# Designing a minibinder against a Hyphomicrobiales oxidoreductase

A proline stood out in this site on a Hyphomicrobiales oxidoreductase. It sat in a loop just ahead of a hydrophobic strand, with phenylalanines of the 83-residue starting minibinder gathered around it.

Target sequence: MHWQSAIITRIEKLSPRVKSFFFRLPEPISFRPGQHLVLRLTALDGYRAQRSYSIASAPGPGKAEELELTIERFDDGEVSPFMHDAAQVDDEIELGGPIGGHFNWSPEDGGPVLFIGGGSGVVPFMSMLRHRAAIGSRVPVALVSQRDCVRICCSSTNYRNWLPSTMALA

Starting binder: ERERIMQAFSKDGNSKLSRINLDDDPDDVLELVKELFYEFLIEILRENGEDFDDDEEIEKLKARSTIEVVRVGGGIKARFSIQ

Backbone model:
Amino acid sequence: MHWQSAIITRIEKLSPRVKSFFFRLPEPISFRPGQHLVLRLTALDGYRAQRSYSIASAPGPGKAEELELTIERFDDGEVSPFMHDAAQVDDEIELGGPIGGHFNWSPEDGGPVLFIGGGSGVVPFMSMLRHRAAIGSRVPVALVSQRDCVRICCSSTNYRNWLPSTMALA
Amino acid sequence: ERERIMQAFSKDGNSKLSRINLDDDPDDVLELVKELFYEFLIEILRENGEDFDDDEEIEKLKARSTIEVVRVGGGIKARFSIQ
Repeated sequence: MHWQSAIITRIEKLSPRVKSFFFRLPEPISFRPGQHLVLRLTALDGYRAQRSYSIASAPGPGKAEELELTIERFDDGEVSPFMHDAAQVDDEIELGGPIGGHFNWSPEDGGPVLFIGGGSGVVPFMSMLRHRAAIGSRVPVALVSQRDCVRICCSSTNYRNWLPSTMALA
Repeated sequence: ERERIMQAFSKDGNSKLSRINLDDDPDDVLELVKELFYEFLIEILRENGEDFDDDEEIEKLKARSTIEVVRVGGGIKARFSIQ
């Protein structure tokens, strides 16, 4: 796994327990929606703590020079409390990856697709939906959160691409 | 426009969508996910001119199709396929 020191360029508070962190990558990366980065913190005595976080931003047309991690704070964690309570813009943070490939999805994989998530479990689907929007796809997708209504992105003109030819269509 | 229509069906605060608990028994979660997916699929098909007001046609659709369900971290991805 390849490690680099990324620079925090922006921090956005999304809720009392959730923040997005934007990183500039000195070594641009290629990734697919649904992949993760490993965030590693090293203490002065050499102790290391690390946690995987799903990439929230879309991959874009080329290698990504910046990306977004959306991090939920857990009181009993090590990495998330530091990121929420101490990390600042211009801090250098070690990021490793990208990792993960089994659960990826993009519009060329077809649909329709239903995503269901709660808490930070929605972050990989955010990357997927942002990518879908960026490339102008109309593959039908619905996102369900445990507490919120369904958000559905549909296309009436492309449903034939994901239905068998033997099924009657109007 | 279609996004607004589907959200209206889930706005009442007691929709079956708000009752999903991913930590419940896996078989119960799978059944609820399948039920939701068929509702989603039927609404898409009706909006594209398919006639699925007949219970027999709905059961034929269910008999010919599968819902592939995969966990993604703490979430679920479900995909429709027709045999």

The binder's strand 2 paired with the target's backbone at L114 and I116, while its helix 3 covered the proline, P112, and nearby nonpolar residues. All structures and binding changes here were computed predictions, not experimental observations. Each trial was compared with the baseline, the best design up to that point.

## 1. I to P at position 76

This substitution in strand 2 was predicted to be damaging. Binder I76 had formed a backbone hydrogen bond with target I116, and the proline variant could not be placed reliably. Proline lacks an amide hydrogen and restricts the backbone, so it probably disturbed the strand pairing.

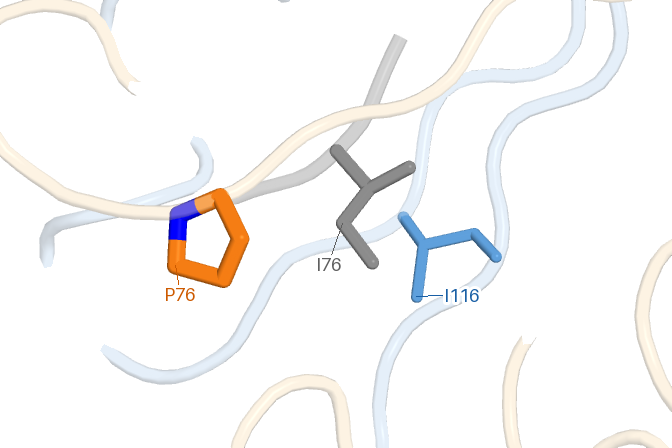
I to P at position 76, overlaid on the earlier pose near target I116, with the old side chain gray, the new one orange and target residues blue. Only one of the repeated predictions is pictured each time, with dashes for its possible hydrogen bonds; the text goes by what most predictions agree on, which may be fewer bonds.

## 2. F to L at position 80

Leucine was predicted to be neutral, and the starting design remained the baseline. Binder F80, farther along strand 2, had rested on target P112. L80 kept that contact and also reached target M167, apparently an even exchange of hydrophobic packing.

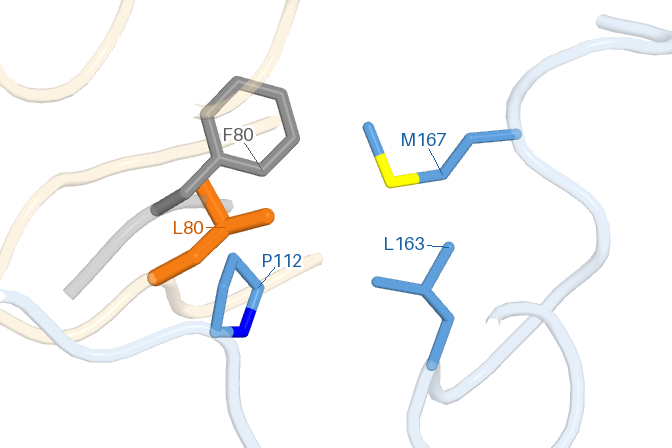
F to L at position 80, with target P112, L163 and M167.

## 3. G to S at position 75

Predicted affinity rose, and S75 joined the baseline. The glycine in strand 2 had only grazed target I116, G117, G121 and F125. Serine packed against target F103 and F125 and hydrogen-bonded to the backbone of G121, suggesting that a small polar side chain filled unused space. The binder also shifted, and its F80 gained a backbone hydrogen bond with target P112.

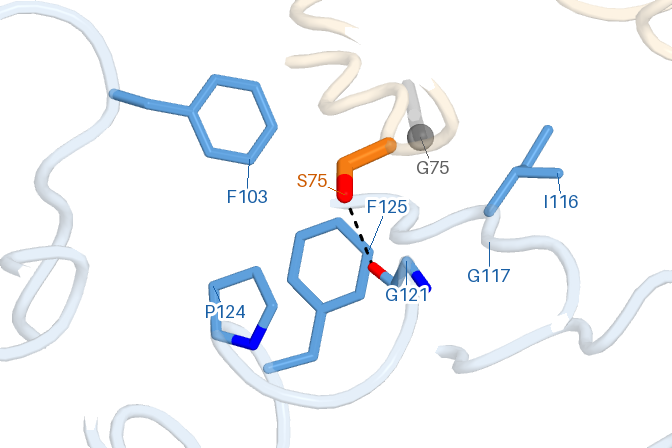
G to S at position 75, with target residues including F103, G121 and F125.

## 4. A to G at position 78

Glycine was predicted to be tolerated, but offered no gain and was not kept. This strand 2 position retained its backbone hydrogen bond with target L114, and binder I44 picked up target Y159. The alanine methyl group seemed to contribute little.

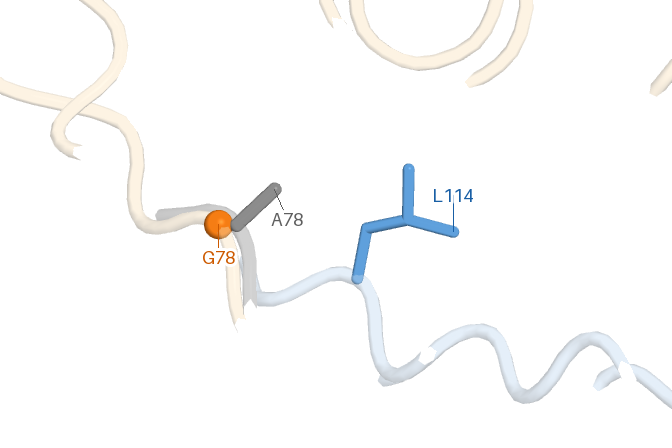
A to G at position 78, beside target L114.

## 5. I to W at position 20

The variant came out level in the prediction, so isoleucine stayed. In a binder loop, I20 had contacted target I116 and hydrogen-bonded through its backbone to Q146. Tryptophan merely brushed both, and the pose moved. The contacts did not explain why that loss carried no evident cost.

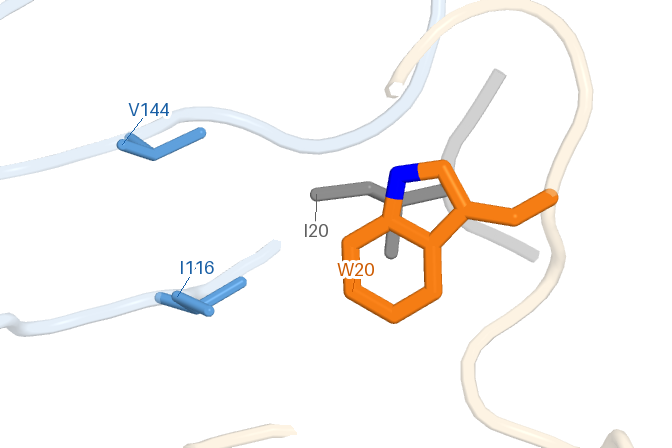
I to W at position 20, with target I116 and V144.

## 6. V to W at position 72

Predicted affinity hardly changed, and the baseline stood. Binder V72 in strand 1 had leaned on target F103, whereas tryptophan touched both F103 and H36. There appeared to be room for a large ring, but little reward for it.

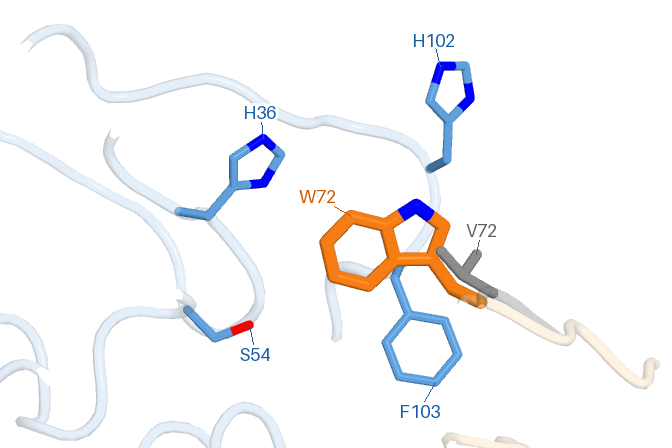
V to W at position 72, with target H36, S54, H102 and F103.

## 7. F to L at position 80, with S75 present

The substitution was predicted to be strongly advantageous and was carried forward. Binder F80 had packed against target P112 and shared a backbone hydrogen bond with it. L80 instead met target P164 and M167, the pose shifted, and binder K77 reached target V113.

Only S75 distinguished this background from that of trial 2, so the predicted benefit depended on it. Perhaps serine at one end of the strand let leucine settle differently at the other. A neutral substitution can deserve another look once the design has changed.

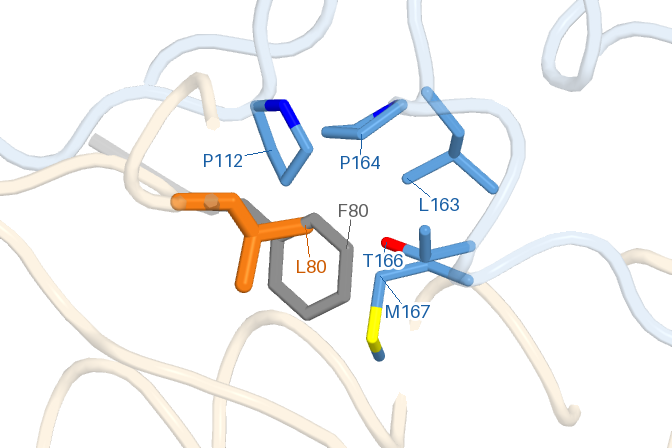
F to L at position 80, with target residues including P112, P164 and M167.

## 8. A to S at position 78

Serine came out behind in the prediction. It kept alanine's backbone pairing with target L114 and added a hydrogen bond to that residue's backbone. Elsewhere, binder E43 gained a salt bridge with target R151, and target V113 exchanged binder K77 for F37. Since glycine had been tolerated, the cost may have come from burying a hydroxyl in nonpolar surroundings.

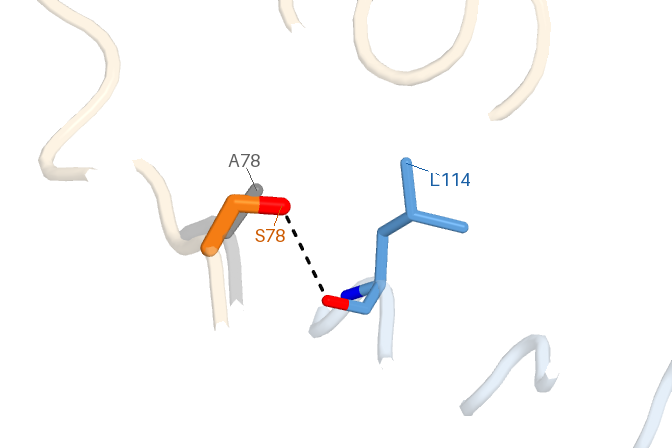
A to S at position 78, beside target L114.

## 9. I to R at position 76

Predicted affinity fell sharply. Where binder I76 had paired with target I116, arginine gave no dependable bound arrangement. Unlike proline, arginine can donate a backbone hydrogen bond, which suggested that its long, charged side chain was the problem beside this hydrophobic strand.

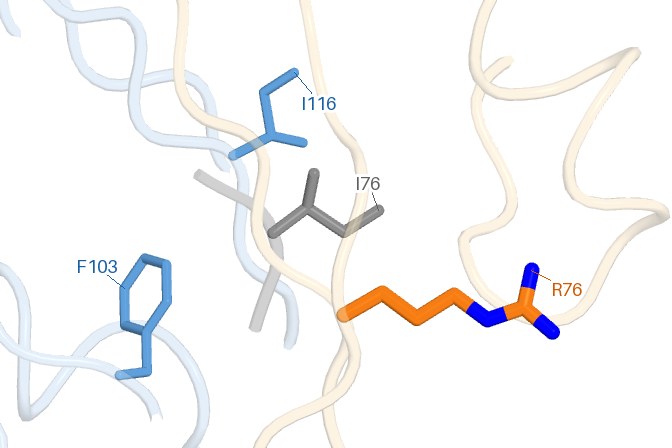
I to R at position 76, with target F103 and I116.

## 10. L to W at position 80

Tryptophan was predicted to be neutral, leaving L80 in the baseline. It traded leucine's contacts with target P164 and M167 for packing and a backbone hydrogen bond at P112. Binder F37 also gained target V113, and binder S75 packed against target G121. Because W80 made phenylalanine's contacts yet matched leucine, neither smaller size nor the P164 contact alone explained trial 7.

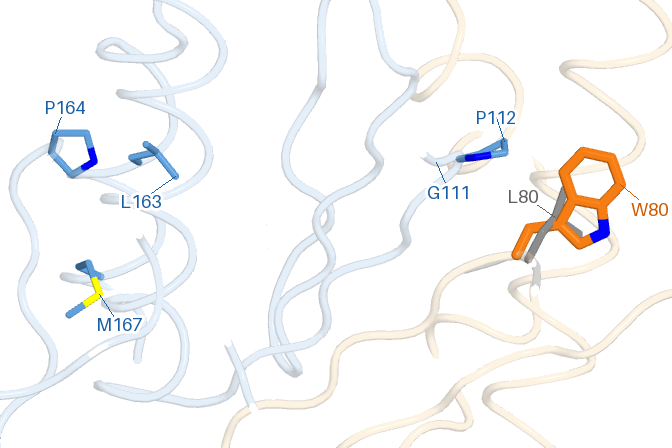
L to W at position 80, with target residues including P112, P164 and M167.

## 11. F to L at position 40, E to S at position 47, N to H at position 48

Together, these helix 3 substitutions were predicted to be severely deleterious. Binder F40 had spanned target P112, P140, V141, A142 and C153, whereas leucine met only L114. S47 lost the glutamate's faint touch on target S155, and H48 lost the asparagine's packing on target Y159. The binder also moved, and this trial alone could not apportion the damage.

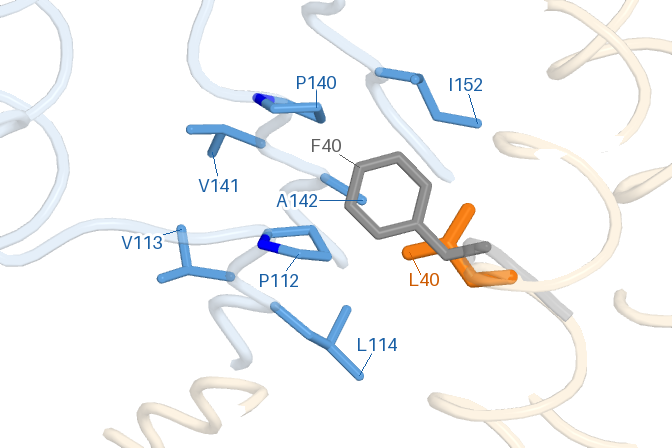
F to L at position 40, with target residues including P112, L114, P140 and A142.

## 12. F to L at position 40

On its own, this substitution also came out far behind in the prediction. L40 gave up phenylalanine's broad contacts and only skimmed target L114 and A142. In the altered pose, binder I44 lost target P112 and P140 as well. The aromatic ring probably seated helix 3 on a patch too wide for leucine. Its loss could account for trial 11, although the other substitutions there remained untested alone.

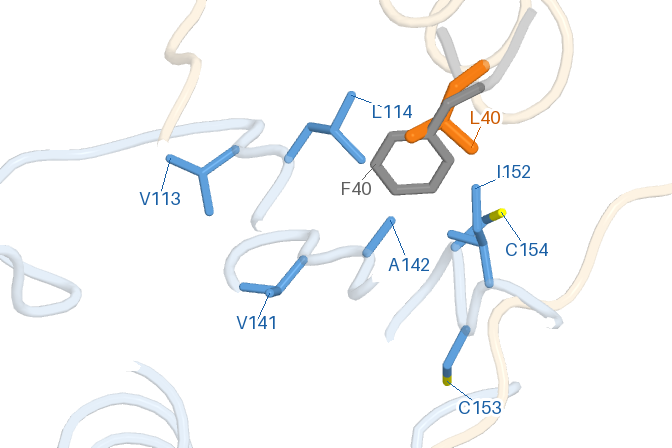
F to L at position 40, with target residues including L114, V141, A142 and C153.

## 13. I to E at position 76

Glutamate was predicted to be highly damaging. Isoleucine's pairing with target I116 again gave way to an uncertain placement. With both charges disfavored, and proline too, the position seemed to need a nonpolar residue suited to a strand.

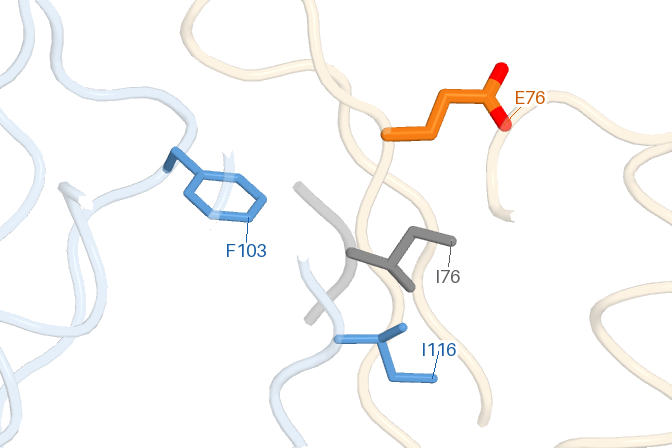
I to E at position 76, overlaid on the earlier pose, with target F103 and I116.

## 14. F to L at position 9, L to I at position 41, F to Q at position 52

Predicted affinity fell with this combination. In helix 1, binder F9 had lightly touched target V144, while L9 lay against target R151. Position 41 in helix 3 kept target P112, but loop position 52 lost target L169. Losing that hydrophobic contact may have mattered, though the pose shifted and no substitution was isolated.

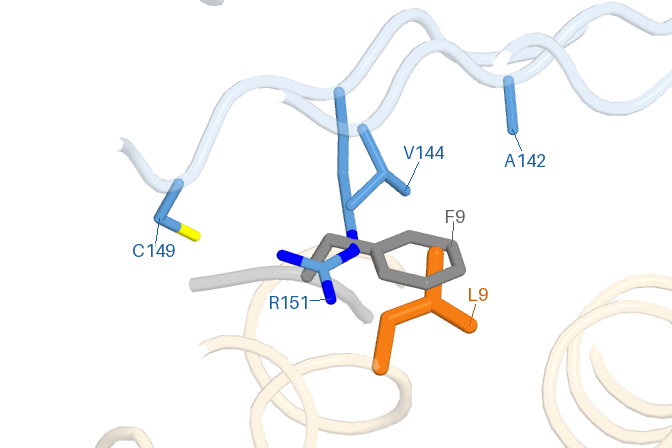
F to L at position 9, with target A142, V144, C149 and R151.

## 15. V to N at position 70, G to Y at position 74, K to M at position 77

This set was predicted to be beneficial, and all three substitutions were kept. Position 70 in strand 1 still contacted target F103. In the loop, Y74 preserved glycine's backbone hydrogen bond with target G118 and added packing there. M77 in strand 2 met the same target residues as lysine: F103, W105, V113 and F115. Binder R79 lost its hydrogen bond to the backbone of target D109.

Uncharged methionine plausibly suited the largely aromatic patch better, and tyrosine's packing may have helped, but the credit belonged to the set.

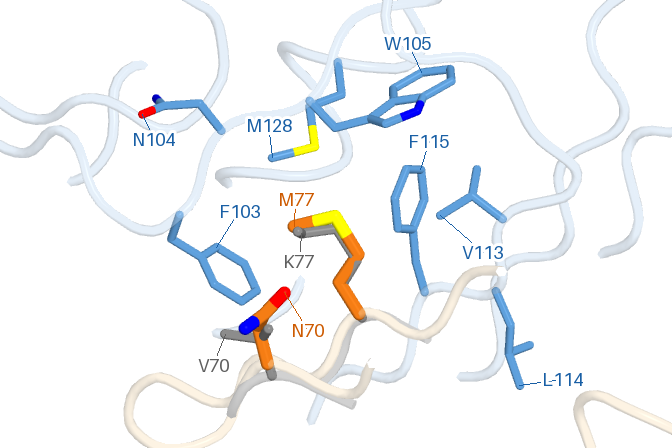
K to M at position 77 and V to N at position 70, with target residues including F103, W105, V113 and F115.

## The final design and what the target wanted

The best design came from trial 15 and carried N70, Y74, S75, M77 and L80. It finished far ahead of the start in the prediction, with a confidently modelled interface.

Final binder: ERERIMQAFSKDGNSKLSRINLDDDPDDVLELVKELFYEFLIEILRENGEDFDDDEEIEKLKARSTIEVNRVGYSIMARLSIQ

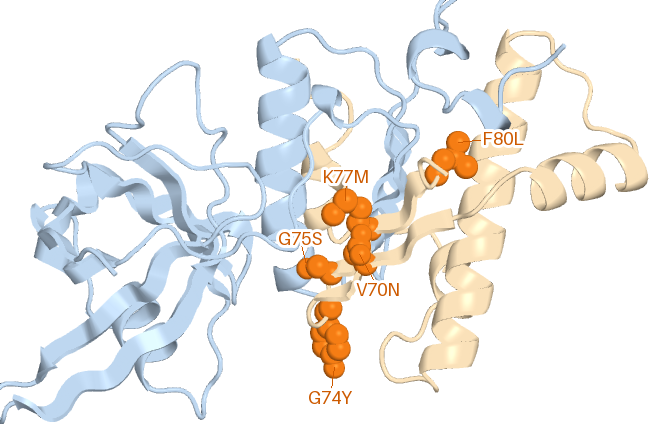
The final complex, with the target pale blue, the binder pale orange and side chains that differ from the start as orange spheres.

The predictions favored a binder strand paired with target L114 and I116, backed by a helix covering the patch around P112. On the binder, that meant nonpolar isoleucine at 76, alanine or glycine at 78, and a broad phenylalanine ring at 40. They also favored a small hydrogen-bonding serine at 75 and, alongside it, leucine or tryptophan at 80. Methionine at 77 was favored in company with N70 and Y74.

The changes they disfavored were charge or proline at 76, serine at 78, leucine at 40, and the combination of L9, I41 and Q52. Extra bulk at 20 or 72 brought no predicted gain.